Substitutions in a minibinder against aminoglycoside 6-adenylyltransferase

The target sequence came from a Lactobacillaceae aminoglycoside 6-adenylyltransferase: MITTDLDKLIKLASDNKNIIAIGTEGASNDSTQISDEWTDLDVTLFVREPAREDGWWWLQQLGEPTIVQFIETQDLFGPHSGRWFSWLTRYTGTRRIDFKMTSVQAEAAYLSNDTLNTIVWRQNKGASPTAQN

The starting binder had 82 residues: SNPLYLIPKEEILALPPEDRRRVARVMYKALGVSKKGFDYVMSNPSEFKPFAISYKFLDEVEEDLRAKEVLRRLVDEAAKRQ

Predicted complex (target, then binder):
Amino acid sequence: MITTDLDKLIKLASDNKNIIAIGTEGASNDSTQISDEWTDLDVTLFVREPAREDGWWWLQQLGEPTIVQFIETQDLFGPHSGRWFSWLTRYTGTRRIDFKMTSVQAEAAYLSNDTLNTIVWRQNKGASPTAQN
Amino acid sequence: SNPLYLIPKEEILALPPEDRRRVARVMYKALGVSKKGFDYVMSNPSEFKPFAISYKFLDEVEEDLRAKEVLRRLVDEAAKRQ
């Protein structure tokens, strides 16, 4: 389930030069987060030019959304992490994904904010099949 | 096809208070929002954001028939605009 959705995102990202990295988030330390602990995947795309990406298109690659709430947040994962775009999404079959996008410049703050935040893929055509960046 | 219809927050906020709470509870519960998060949003209407909903979501609402009825009306109106 988690690995299948993430594999789809990685495959799509590998063909899109605007996508630089993908991160996943564990149990969040965000005290203002309104989402439930039962989200199946918490994922962030780090992009070069966020204005060129259509998050609604990305959601539809992972299945058939039935309800979505779009949220724009300043500094979601810590000071100076910038603007974050979030789609809180439920698909048919009760699967839930917190899908986020932000500028590639936010990666350092994201990783520093929470040790459970992890980069799981980077855009790099030289990477081996078993390597992460 | 299962298109998503955007429901402006103004239409949710304009509902009678009881219907607003019922509808919001169904939607936020479906998105996995905790009771604490739900209470926060209900106490802070400026924190409401628009929802995009499909008719398939309505088919999945079983626990609150009044909320389902109100939601269907909202989705029907949104569908007329598209």

The site centered on the target strand from Thr66 to Thr73, with Trp56, Leu88, Arg90 and Arg96 nearby. Every structure and binding verdict here was computed, and none was tested by experiment. Each round made substitutions in the template, the best binder so far, and was judged against it.

Round 1. The binder received Leu31Ile/Ile53His. Helical Leu31 had packed on target Ile67, Leu88 and Thr89, and strand residue Ile53 on Ile67. The calculation was indifferent, and the template stayed. Ile31 met target Gln69 and Leu88 and made a backbone hydrogen bond to Arg96, while His53 still covered Ile67, so the contacts seemed to roughly balance.

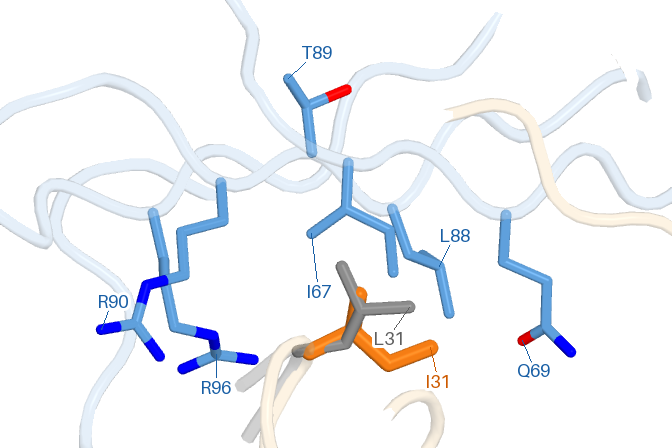
Binder Leu31Ile near target Ile67, Gln69 and Leu88, with the old side chain gray, the new one orange and target residues blue. These views use one predicted model apiece and draw its polar contacts as dashes; the text follows the consensus of the predictions, so the two can differ.

Round 2. Next came Leu4Asp/Leu31Ala/Glu60Asp. Loop residue Leu4 had rested on target Trp56, Pro65 and Thr66, Leu31 on the patch around Ile67, and Glu60 had formed a salt bridge with Arg90. The calculation strongly disfavored the variant. Asp4 kept only target Trp56, Ala31 only Leu88, and the shorter Asp60 lost the bridge. Any of these losses could have contributed.

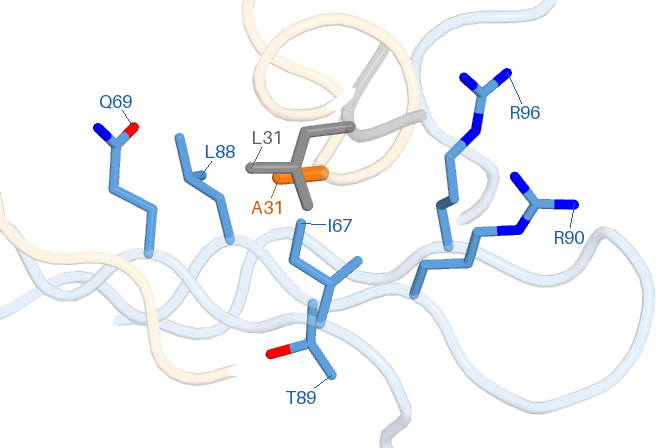
Binder Leu31Ala near target Ile67, Leu88 and Thr89.

Round 3. Gly32His/Pro50Ile replaced a loop glycine that grazed target Ser35, Asp36 and Arg96, and a strand proline that grazed Val68 through Phe70. By the model, this design was more likely to bind, and it became the template. His32 packed on target Arg96, and Ile50 both packed on Phe70 and hydrogen-bonded to its backbone. Proline lacks an amide hydrogen, so replacing it plausibly extended the strand pairing, though the substitutions were not tested separately.

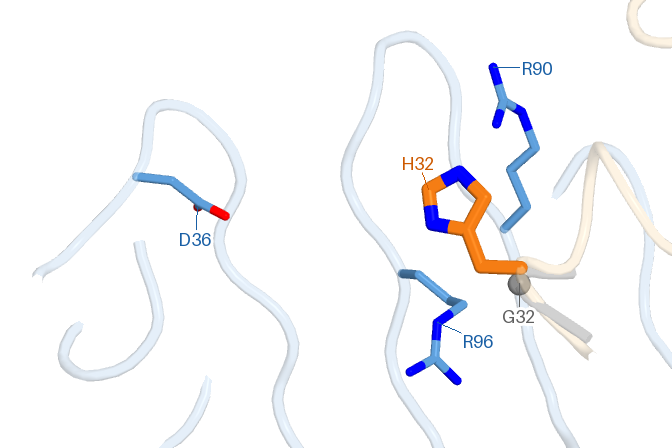
Binder Gly32His near target Asp36, Arg90 and Arg96.

Round 4. His32Gly/Glu47Tyr/Ala52Gly followed. His32 had leaned on target Arg96, loop residue Glu47 had touched Thr73 and bridged to Arg83, and Ala52 had packed on Trp56 and Val68. The calculation favored the set, and it was carried forward. Tyr47 lay on target Ile71 and Thr73, while Gly52 kept a backbone bond with Val68. The aromatic packing may have outweighed the lost contacts, and His32 was evidently dispensable here.

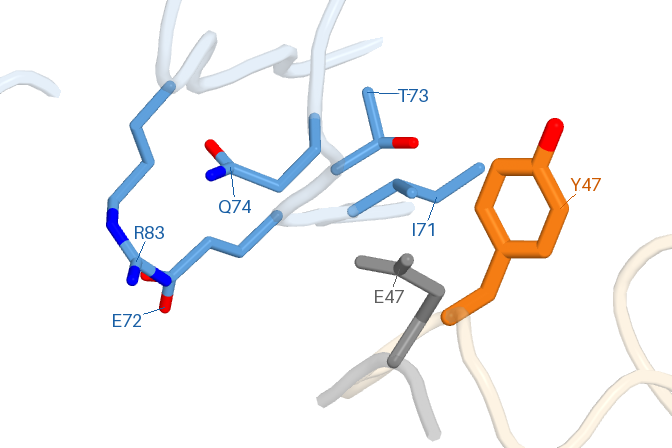
Binder Glu47Tyr near target Ile71, Thr73 and Arg83.

Round 5. The substitutions were Leu31Phe/Gly52Tyr/Phe57Val. Leu31 had covered target Ile67, Val68, Gln69 and Leu88, Gly52 had paired with Val68, and helical Phe57 had packed on Thr66 and Ile67. Binding became much less likely, by the model. Phe31 still packed and Tyr52 reached target Trp56 and Phe70, but Val57 hardly reached Thr66, and binder Val41 and Tyr47 lost Ile71. Crowding at 31 or 52, or a gap at 57, might have been responsible.

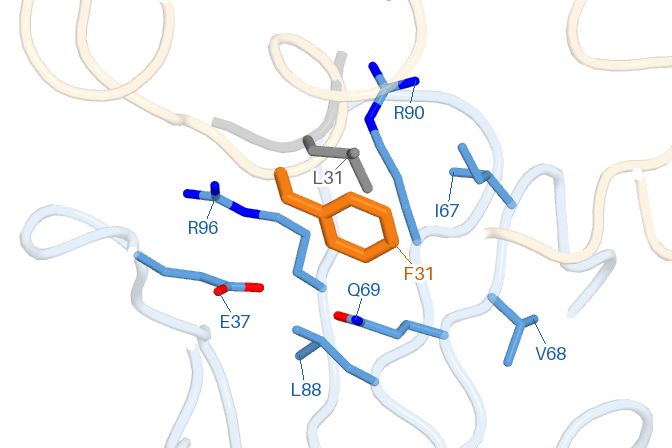
Binder Leu31Phe near target Ile67, Val68 and Leu88.

Round 6. In Lys9Gly/Phe48Lys, helical Lys9 had no steady target contact, while strand residue Phe48 had packed on target Phe70 and Glu72. This pair was favored by the calculation and gave the next template. Gly9 remained out of contact, Lys48 kept the backbone bond with target Glu72, and binder Ile50 now reached Trp56. Removing the ring may have let Ile50 settle. Lysine could also suit the acidic Glu72, though no salt bridge appeared.

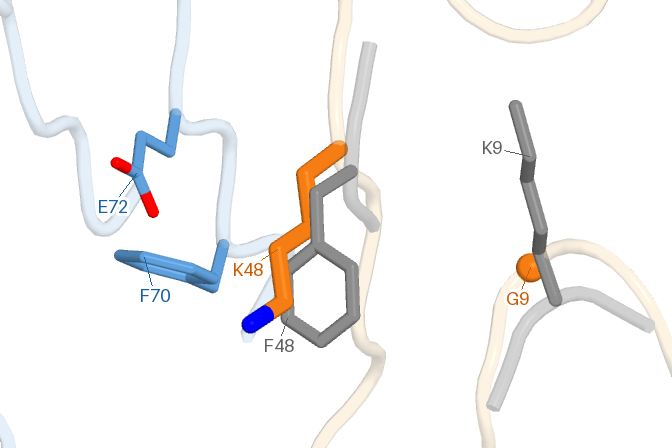
Binder Phe48Lys and Lys9Gly, with target Phe70 and Glu72.

Round 7. Leu31Lys/Ser34Phe altered the packing leucine and a loop serine that hydrogen-bonded to the backbone of target Ile34. The variant was less likely to bind, by the model. Lys31 retained only target Leu88, and Phe34 found no steady partner. A charge probably suited that largely nonpolar patch poorly, and phenylalanine had no hydroxyl to offer.

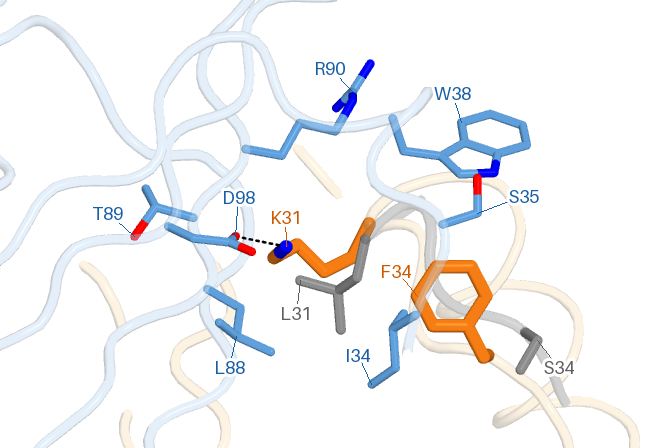
Binder Leu31Lys and Ser34Phe near target Ile34, Ser35 and Leu88.

Round 8. Leu4Ser/Tyr47Trp changed both ends of the interface, where Leu4 had touched target Trp56, Pro65, Thr66 and Val68, and Tyr47 had covered Ile71 and Thr73. The calculation rated it about level, leaving the template in place. Ser4 only brushed target Pro65, while Trp47 kept tyrosine's packing and added a hydrogen bond to Thr73. Either the effects offset each other or the Leu4 packing mattered little.

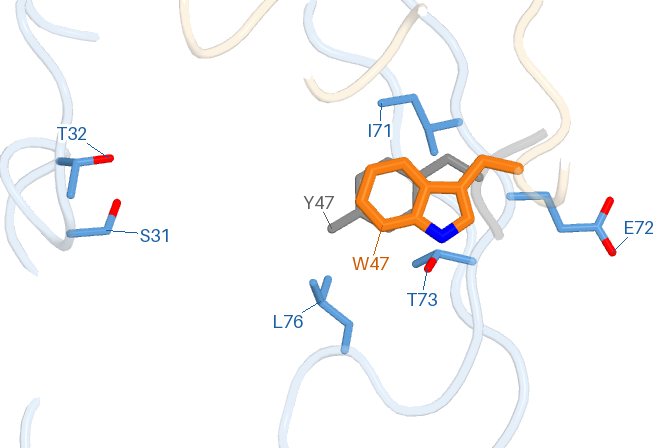
Binder Tyr47Trp near target Ile71, Thr73 and Leu76.

Round 9. Leu4Val/Ile50Val shortened two side chains that had shared target Trp56, with Ile50 also on Phe70. By the model, binding was about as likely as before, and neither was kept. Val4 held target Trp56 and Pro65, and Val50 kept its packing and backbone bond with Phe70, which apparently sufficed.

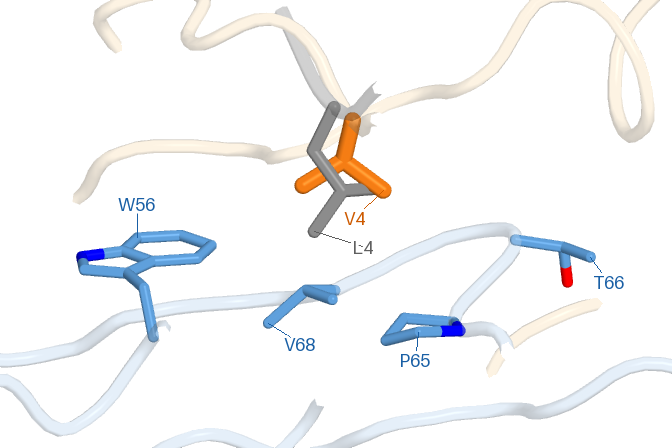
Binder Leu4Val near target Trp56, Pro65, Thr66 and Val68.

Round 10. Leu4Asn/Leu31Glu put polar groups in place of the leucines on target Trp56 and Ile67. This was heavily disfavored by the calculation. Asn4 hydrogen-bonded to the backbone of target Pro65 and Thr66, and Glu31 to that of Gln69, but both gave up much of their packing. Since serine had been tolerated at 4, partly burying a charge at 31 was the likelier cost.

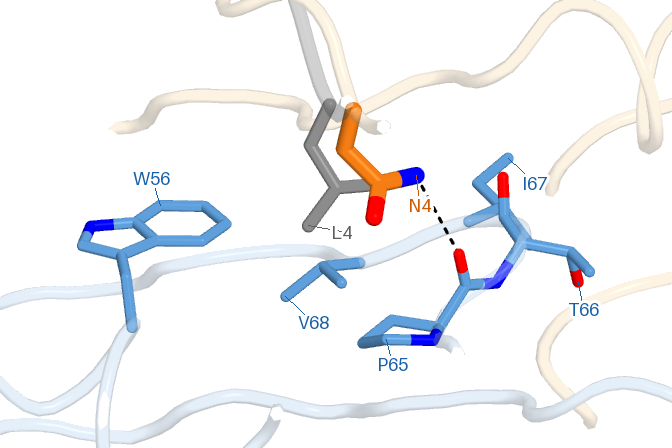
Binder Leu4Asn near target Trp56, Pro65 and Thr66.

Round 11. With Ala30Glu/Val33Ala/Ile53Val, the affected residues were helical Ala30, whose backbone bonded to target Arg96, Val33, which grazed Ser35 and Leu88, and Ile53, which packed on Ile67. The model made this binder far less likely to bind. It adopted a different pose, with Glu30 and Val53 out of steady contact and Ala33 just brushing target Gln69. That rearrangement obscured which substitution was responsible.

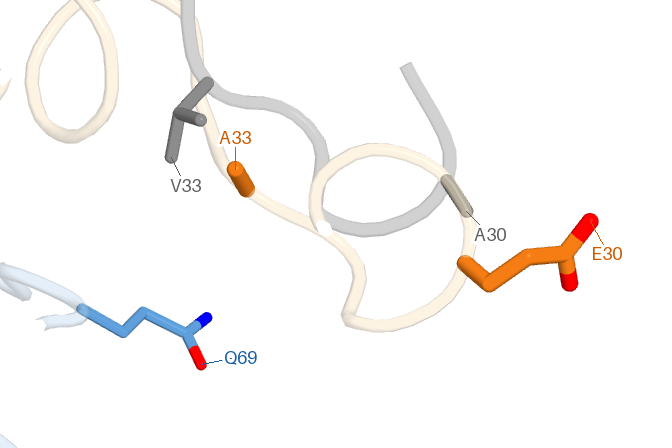
Binder Ala30Glu and Val33Ala with target Gln69, the old binder laid onto the new pose.

Round 12. Gly37Gln/Phe57Leu replaced a helical glycine that skimmed target Gln33 and Ile34, and the ring lying on Thr66 and Ile67. The calculation showed no real preference, so the template stood. Gln37 made no steady contact, and Leu57 kept both of phenylalanine's partners. Reach, which valine had lacked, seemed to matter more than aromaticity.

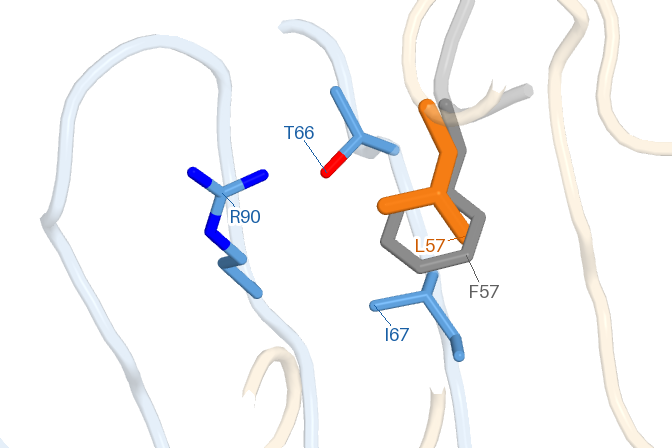
Binder Phe57Leu near target Thr66, Ile67 and Arg90.

Round 13. Then came Ser46Asp/Ile50Met. Loop residue Ser46 had lightly touched target Glu72 and Thr73, and Ile50 had paired with Phe70 and packed on Trp56. Predicted binding was far less likely. The pose changed, leaving Met50 without a steady partner and Asp46 grazing target Gln60. Aspartate may have been repelled by Glu72, or methionine may have supported the strand less well than beta-branched isoleucine and valine.

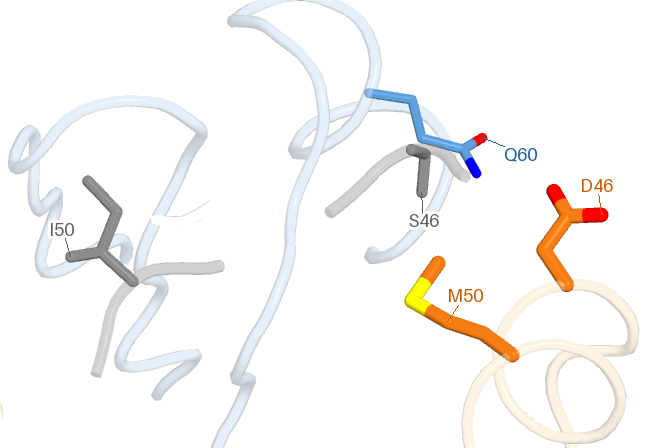
Binder Ile50Met and Ser46Asp with target Gln60, the old binder laid onto the new pose.

Round 14. Leu4Phe/Tyr40Asn exchanged the leucine beside target Trp56 and Pro65, and a helical tyrosine with no steady target contact. The variant was neither favored nor disfavored by the calculation, and was set aside. Phe4 packed on target Trp56, Gln60 and Pro65, while Asn40 stayed out of contact. This edge of the site apparently had room for a ring.

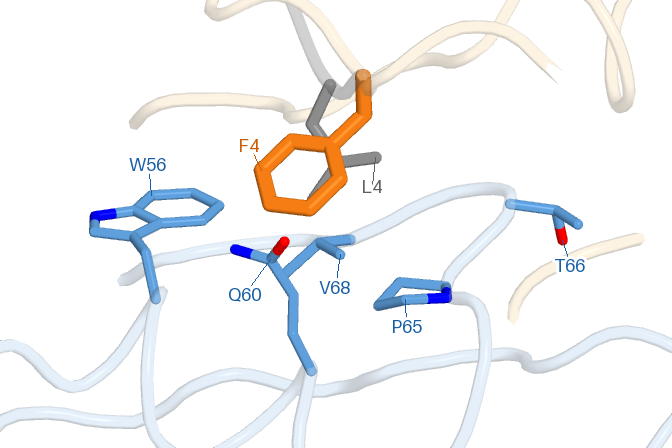
Binder Leu4Phe near target Trp56, Gln60 and Pro65.

Round 15. Leu4Tyr/Val33Tyr/Gly52Leu enlarged three residues: Leu4 on target Trp56, Val33 near Leu88, and Gly52 opposite Val68. The calculation came out strongly against them. Tyr33 gained a hydrogen bond to target Gln69, and Leu52 packed on Trp56 and Val68, but Tyr4 lost steady contact and binder Leu6 and Ile50 left Trp56. As in round 5, bulk at 52 may have displaced neighbors.

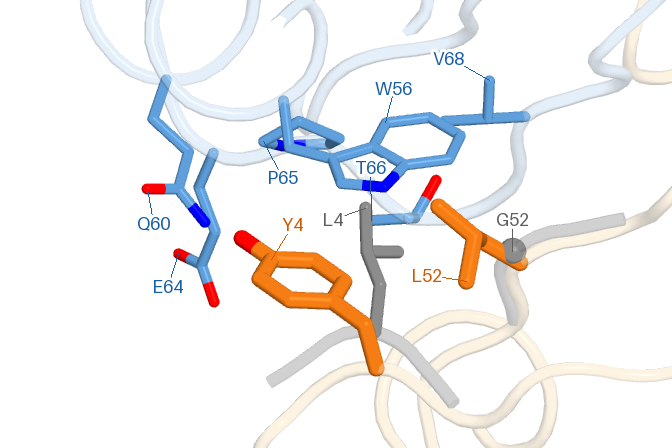
Binder Gly52Leu and Leu4Tyr near target Trp56, Pro65 and Val68.

Round 16. In Ala30Gly/Tyr40Trp, only Ala30 had a steady partner, target Arg96. The design was much less likely to bind, by the model. The pose shifted, neither new residue held a contact, and binder Leu31 lost target Gln69 and Leu88. Glycine may have loosened the helix carrying Leu31, although Trp40 could also have disturbed the fold.

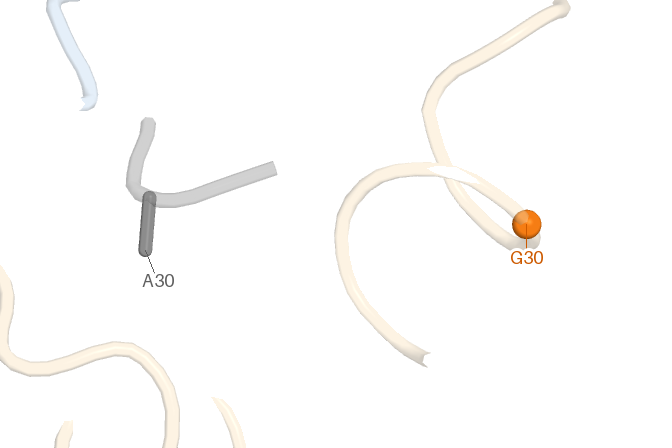
Binder Ala30Gly, the old binder laid onto the new pose, with no target residue close enough to draw.

Round 17. Ala30Gln/Ser34His replaced the residues hydrogen-bonded to target Arg96 and Ile34. The calculation disfavored this by a wide margin. No reliable pose emerged, so there were no contacts to explain the result. Every replacement of Ala30 had now accompanied a large drop, suggesting a need for a small, helix-forming residue, though none was tested alone.

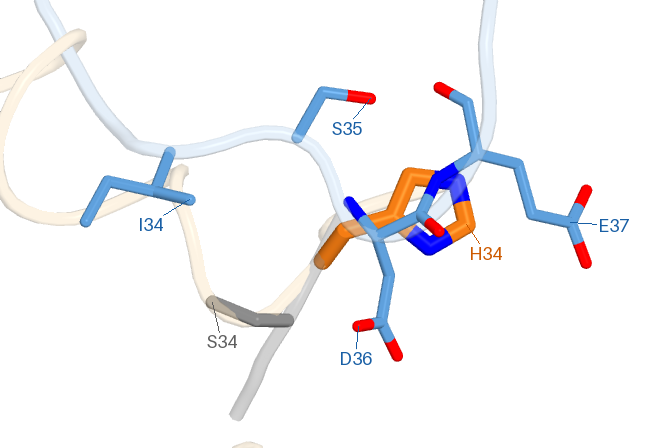
Binder Ser34His near target Ile34, Ser35 and Asp36, the variant laid onto the earlier pose.

The best design was the template from round 6, carrying Lys9Gly/Glu47Tyr/Phe48Lys/Pro50Ile/Ala52Gly: SNPLYLIPGEEILALPPEDRRRVARVMYKALGVSKKGFDYVMSNPSYKKIFGISYKFLDEVEEDLRAKEVLRRLVDEAAKRQ

Its predicted interface was confident, and by the model it was far more likely to bind than the starting design.

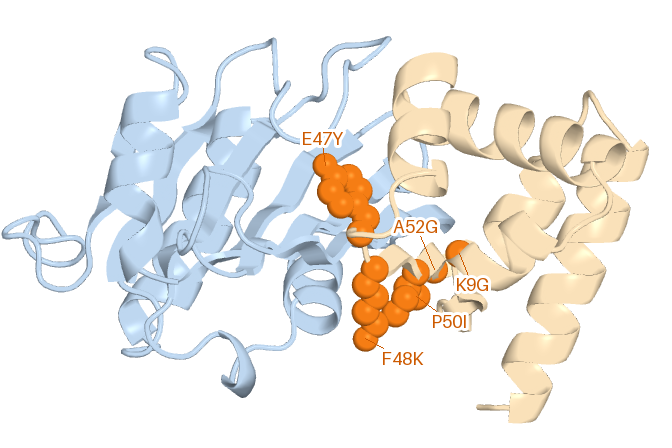
The final complex, with the target pale blue, the binder pale orange and side chains that differ from the start as orange spheres.

The predictions favored a binder strand whose residues 48, 50, 52 and 54 paired with the backbone of target Glu72, Phe70, Val68 and Thr66. The best variants had isoleucine or valine at 50, glycine at 52, and tyrosine or tryptophan at 47 over target Ile71 and Thr73. Around target Ile67, they had a branched aliphatic residue at 31, phenylalanine or leucine at 57, and Ala30, with binder Lys56 and Glu60 bridging to target Glu64 and Arg90. Position 4 was more forgiving, accepting serine, valine and phenylalanine.

Because substitutions always came in groups, the warnings remained inferences. The calculation disfavored designs with charge or a marked size change at 31, bulk at 52, replacements of Ala30 or Ser34, or aspartate at 46 combined with methionine at 50.